# Changing a minibinder against a DUF3240 protein

Our target was a DUF3240 domain-containing protein from Gammaproteobacteria.

Target sequence: MMLLTIIAPPAMEEVLVDWLLTQADITGFTSQAANGHGSGHEMSLSEQVTGRRSQITFWIELENKMAESILAELKQGFSGSGLHYWMVPLLNSGTI

Starting binder: SEEREQLEFLLRRYEALLKRARAQYRKVEKEDSPDKEERLAKLERRIAKFKEKIAELKRQIAAQ

Nothing was measured at the bench: every structure and every effect on binding was computed.

## Arg20 to Lys

We began with Arg20 to Lys, in the binder's first helix, and predicted affinity was higher. Lysine kept the salt bridge to the target's Glu73 and rested against its Thr22, where arginine had made a hydrogen bond. The binder's Gln24 also gained a hydrogen bond to that threonine's backbone. Perhaps the slimmer positive side chain fitted better. This variant became our baseline, the design to beat.

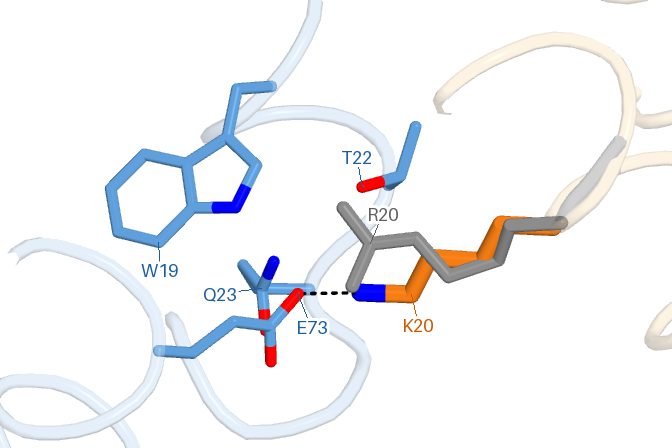
Arg20 to Lys near target Thr22 and Glu73, with the old side chain gray, the new one orange and target residues blue. Only one of the repeated predictions is pictured each time, with dashes for its possible hydrogen bonds; the text goes by what most predictions agree on, which may be fewer bonds.

## Tyr14 to Lys

Changing Tyr14 to Lys was predicted to diminish binding sharply. The tyrosine had lain against the target's Val15 and Asp18, hydrogen bonding to both, and without it the binder could not be placed reliably. A positive charge near aspartate apparently could not replace the ring and its hydroxyl. We kept tyrosine.

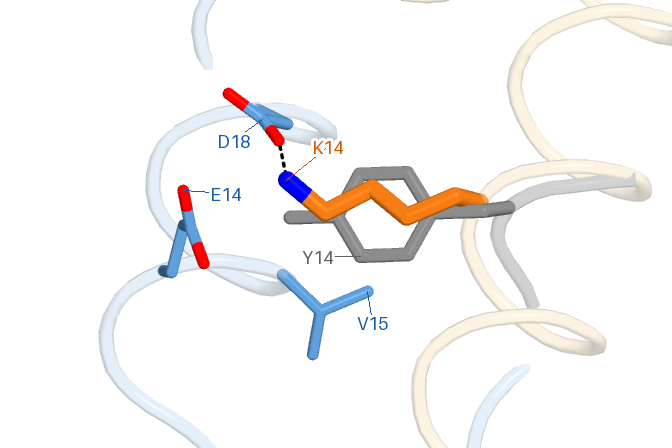
Tyr14 to Lys, with target Glu14, Val15 and Asp18.

## Arg13 to Val and Lys49 to Arg

Together, Arg13 to Val and Lys49 to Arg were predicted to boost binding. Valine gave up the contacts with target Gly77 but still met Val15 and Phe78, suitably nonpolar partners. On the binder's second helix, Arg49 formed salt bridges to both target Glu14 and Asp18, where lysine had reached only Asp18. Either change could have been responsible, and both entered the baseline.

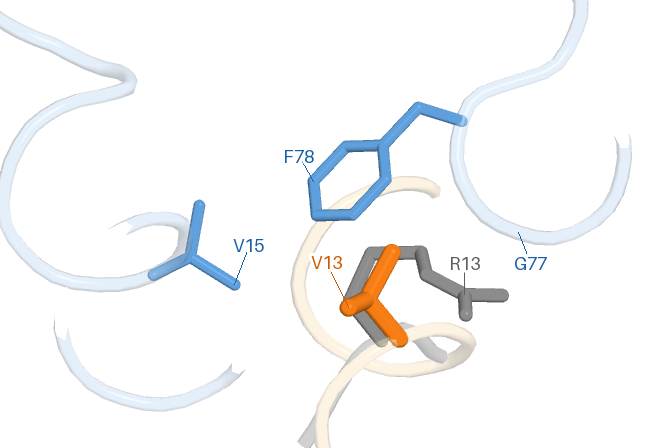
Arg13 to Val beside target Val15, Gly77 and Phe78.

## Glu3 to Tyr

Glu3 to Tyr left predicted affinity about the same. Neither side chain, near the start of the first helix, made lasting contact with the target, and the baseline stood.

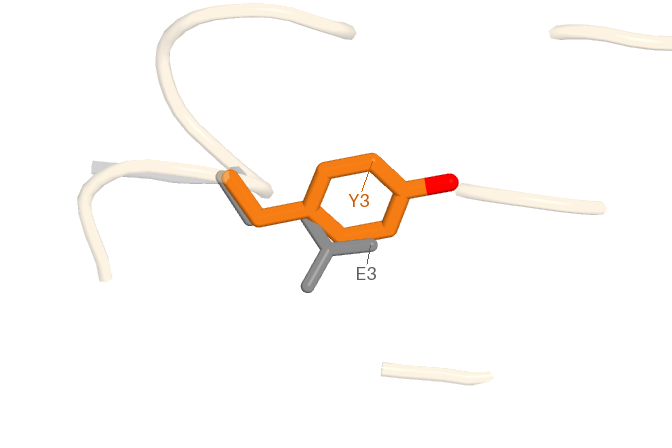
Glu3 to Tyr, with no target residue near enough to draw.

## Gln24 to Asn, Arg46 to Met, Phe50 to Asn and Lys53 to Arg

With Gln24 to Asn, Arg46 to Met, Phe50 to Asn and Lys53 to Arg, predicted affinity was much lower. Asn24 preserved the hydrogen bond to target Thr22, and Arg53 added a salt bridge to target Asp18. But Met46 merely leaned on target Leu21, whose backbone arginine had bonded, and Asn50 only grazed the Asp18 that phenylalanine had covered. Losing that ring was a plausible cause, though it was never tested alone. We kept none of these changes.

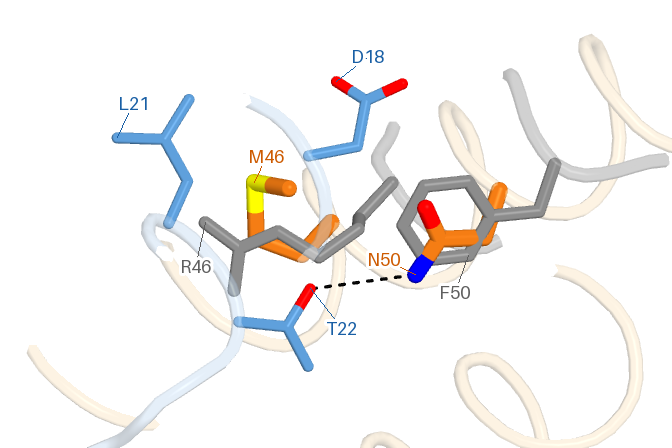
Arg46 to Met and Phe50 to Asn, with target Asp18, Leu21 and Thr22.

## Glu37 to Ala

Predicted binding hardly moved with Glu37 to Ala. This second-helix position had no stable target partner before or after, and glutamate stayed.

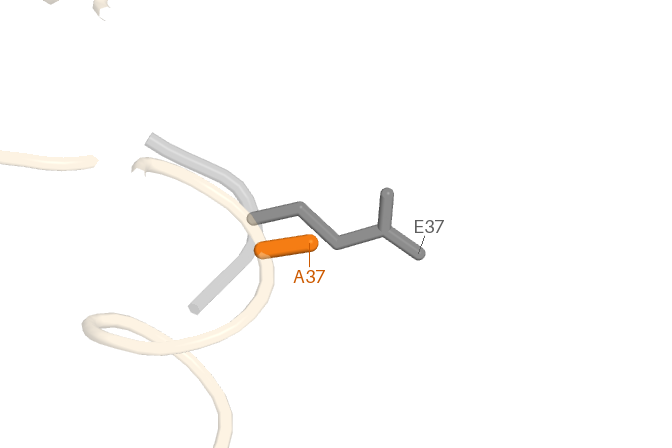
Glu37 to Ala, with no target residue within drawing range.

## Arg46 to Leu

Arg46 to Leu made little difference to predicted affinity. The hydrogen bond to the backbone of target Leu21 gave way to packing against that residue, while contact with target Thr22 remained. Notice, though, that the binder's Lys42 took over bonding to that backbone, which may have evened things out. The baseline was unchanged.

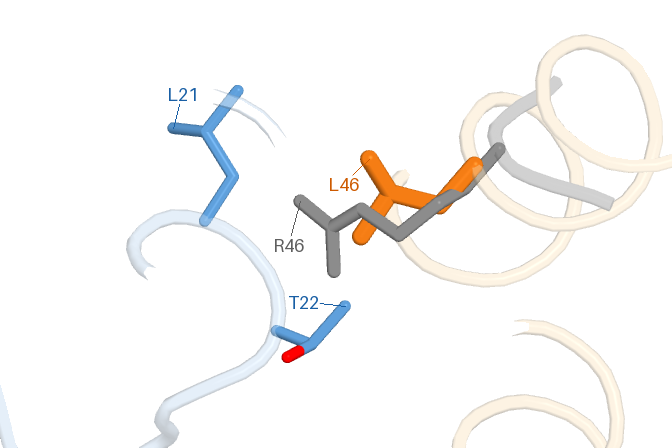
Arg46 to Leu beside target Leu21 and Thr22.

## Gln6 to Phe, Phe9 to Asp, Leu10 to Ile and Val13 to Met

A variant combining Gln6 to Phe, Phe9 to Asp, Leu10 to Ile and Val13 to Met was predicted to bind about as well as the baseline. Asp9 lost the ring's contacts with target Met12, Phe78 and Ser81. However, the binder's Phe6, Ile10 and Met13 all reached that same methionine, so new nonpolar packing may have offset the loss. We did not carry these forward.

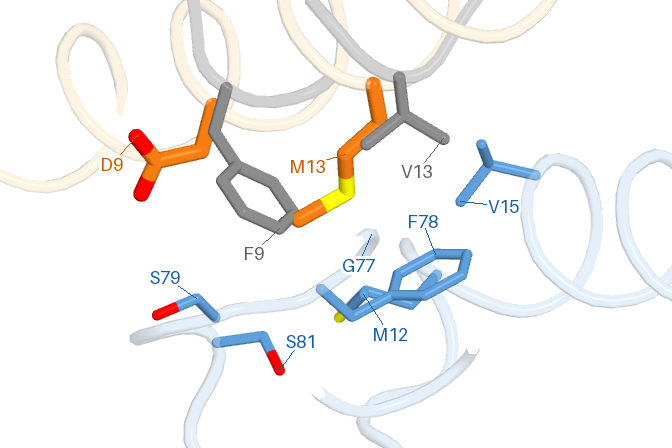
Val13 to Met and Phe9 to Asp near target Met12, Val15, Phe78 and Ser81.

## Ala21 to Thr

After Ala21 to Thr, predicted affinity was essentially unchanged. Alanine had made no lasting contact, and threonine only brushed the target's Thr22. The baseline stood.

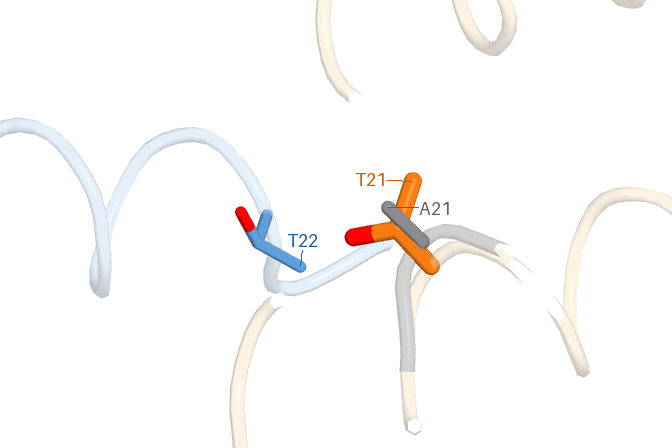
Ala21 to Thr beside target Thr22.

## Lys42 to Arg

Lys42 to Arg had no appreciable effect on predicted binding. In this baseline neither residue engaged the target consistently, and we kept lysine.

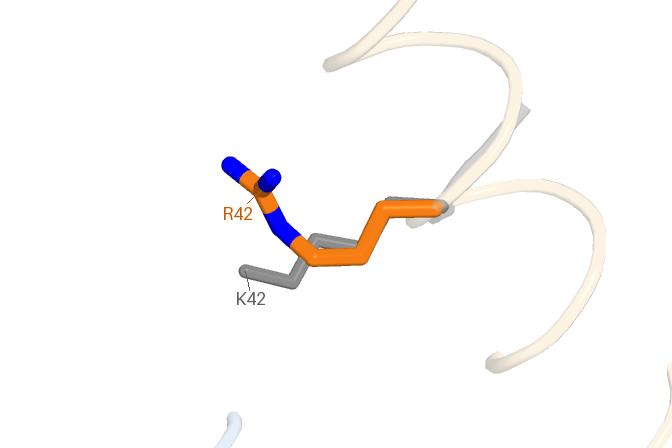
Lys42 to Arg, with no target residue close enough to show.

## Ala21 to Thr, Arg22 to Gln, Lys27 to Gln and Arg46 to Leu

Combining Ala21 to Thr, Arg22 to Gln, Lys27 to Gln and Arg46 to Leu gave higher predicted affinity. The binder's Thr21 now settled against target Thr22, which also gained packing from binder Phe50 and a hydrogen bond from binder Lys20. Leu46 lay against target Leu21, and binder Lys42 again took over arginine's backbone hydrogen bond.

Remember that the changes at 21 and 46 had each been neutral alone. Binder positions 22 and 27 had no stable target contact before or after, although both lost a positive charge. The contacts therefore singled out no one cause. All four changes entered the baseline.

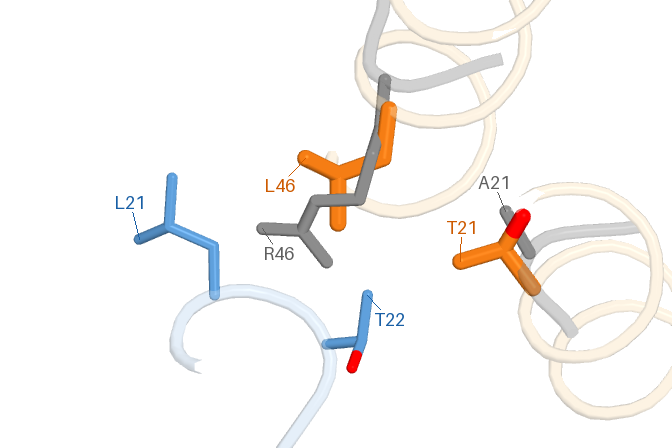
Arg46 to Leu and Ala21 to Thr, with target Leu21 and Thr22.

## Phe9 to His and Leu10 to Met

Phe9 to His with Leu10 to Met was predicted to diminish binding. Methionine kept leucine's contact with target Val15, but histidine traded packing against target Met12, Phe78 and Ser81 for a hydrogen bond to the serine. Unlike the earlier Asp9 variant, this one gained no nonpolar contacts in return, which may explain the difference. Both changes were dropped.

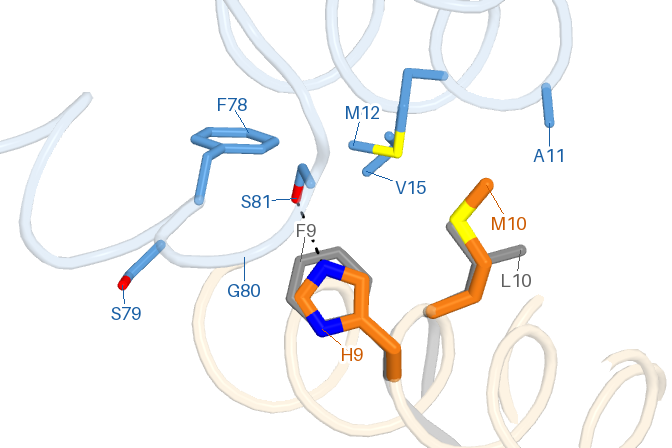
Phe9 to His and Leu10 to Met near target Met12, Val15, Phe78 and Ser81.

## Lys42 to Arg, revisited

On the newer baseline, Lys42 to Arg again left predicted affinity about level. Lysine now donated a hydrogen bond to the backbone of target Leu21, and arginine simply did the same. Lysine stayed.

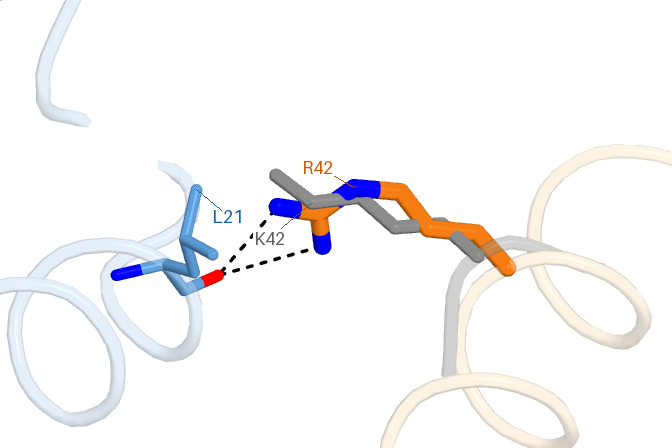
Lys42 to Arg beside target Leu21.

## Tyr14 to Met, Leu17 to Tyr, Lys20 to Val and Gln24 to Tyr

For Tyr14 to Met, Leu17 to Tyr, Lys20 to Val and Gln24 to Tyr, predicted affinity was far lower. The original residues had engaged target Val15, Asp18, Trp19, Thr22 and Glu73, and the variant had no dependable bound structure. Removing Tyr14's hydroxyl and Lys20's charge probably contributed, but we could not apportion the loss. The baseline held.

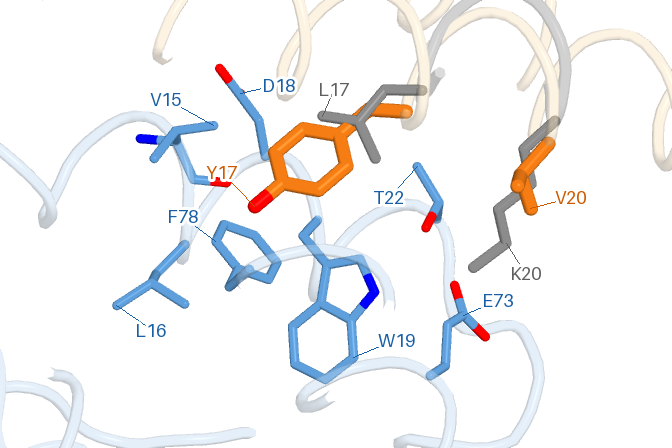
Leu17 to Tyr and Lys20 to Val, laid onto the earlier design's pose, near target Asp18, Trp19, Thr22 and Glu73.

## Gln6 to Arg and Leu17 to Lys

Gln6 to Arg and Leu17 to Lys were predicted to diminish binding greatly. Gln6 had only skimmed target Ala11, whereas Leu17 had nestled against target Asp18 and Trp19. The variant's placement was uncertain, but a charge in leucine's nonpolar seat seemed the likelier problem. We kept neither.

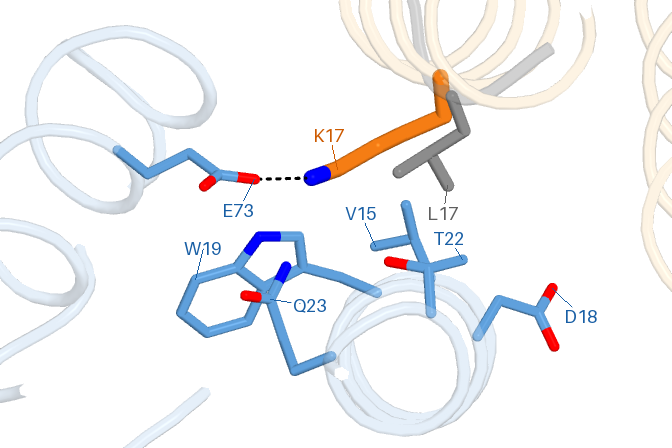
Leu17 to Lys near target Asp18, Trp19 and Thr22.

## Leu17 to Pro and Phe50 to Ser

Pairing Leu17 to Pro with Phe50 to Ser gave much lower predicted affinity. Leucine had covered target Asp18 and Trp19, and phenylalanine Asp18 and Thr22; now no convincing complex emerged. Proline tends to disrupt helices and serine offers little packing surface, so either could have hurt. Both were discarded.

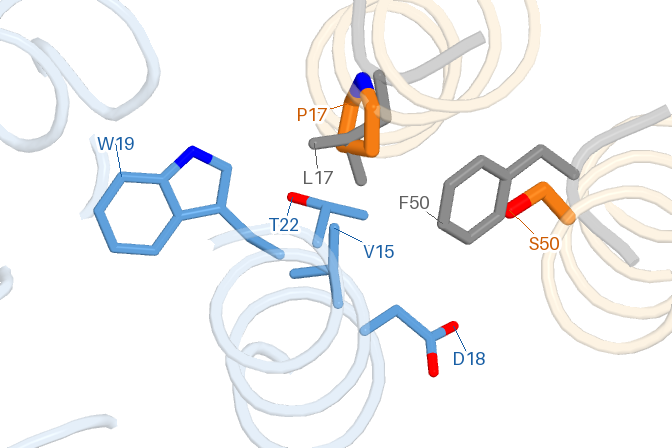
Leu17 to Pro and Phe50 to Ser, with target Val15, Asp18, Trp19 and Thr22.

## Lys20 to Glu

With Lys20 to Glu, predicted affinity was lower. The salt bridge to target Glu73 became a meeting of two negative charges, and the side chain's contacts with target Thr22 disappeared. Repulsion was a likely contributor, and we kept lysine.

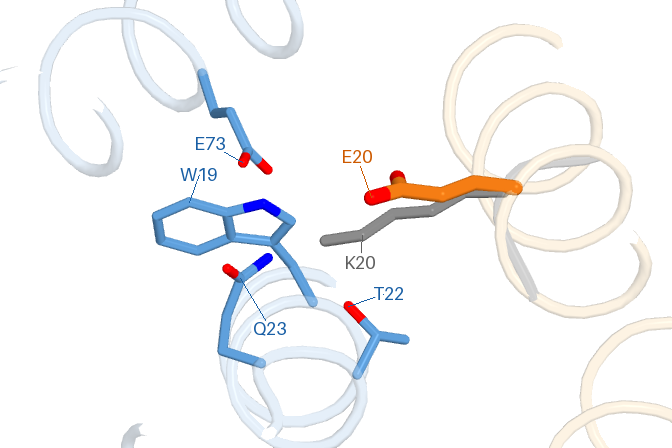
Lys20 to Glu near target Thr22 and Glu73.

## The best design and what this target wants

The best design carried Arg13 to Val, Arg20 to Lys, Ala21 to Thr, Arg22 to Gln, Lys27 to Gln, Arg46 to Leu and Lys49 to Arg. Its predicted affinity was far higher than the starting binder's, and its interface was modelled with confidence.

Final binder: SEEREQLEFLLRVYEALLKKTQAQYRQVEKEDSPDKEERLAKLERLIARFKEKIAELKRQIAAQ

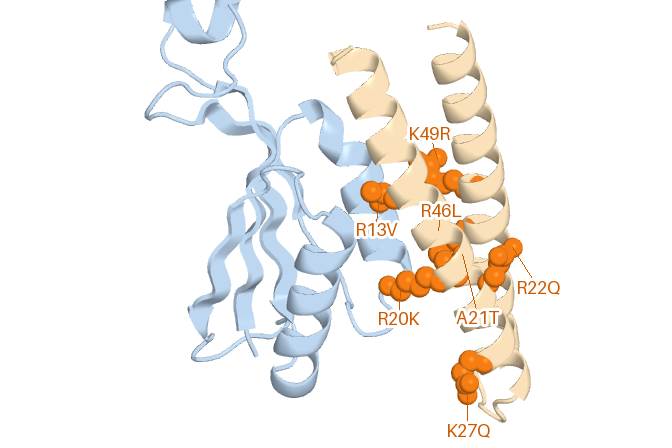
The whole final complex, with the target pale blue, the binder pale orange and side chains that differ from the start as orange spheres.

So what did the predictions favor? Along the binder's first helix, they favored nonpolar side chains at 9, 10 and 13, covering target Met12, Val15 and Phe78, with some freedom in which residue supplied the packing. Next came Tyr14, offering a ring and a hydrogen bond to target Asp18, and Leu17 against target Trp19. Facing target Glu73, position 20 did best with lysine, ahead of arginine and glutamate. The binder's polar Thr21 and Gln24 met target Thr22.

On the second helix, the favored design set positive Arg49 and Lys53 against the target's acidic patch of Glu14 and Asp18, with Phe50 packing alongside. Target Leu21 took packing from Leu46 and a backbone hydrogen bond from either lysine or arginine at 42.

The predictions argued against lysine at 14, a negative charge at 20, and giving up packing at 9 without replacing it. Every variant that replaced Leu17 or Phe50 had far lower predicted affinity, though always alongside other changes. Single changes away from the interface made little difference.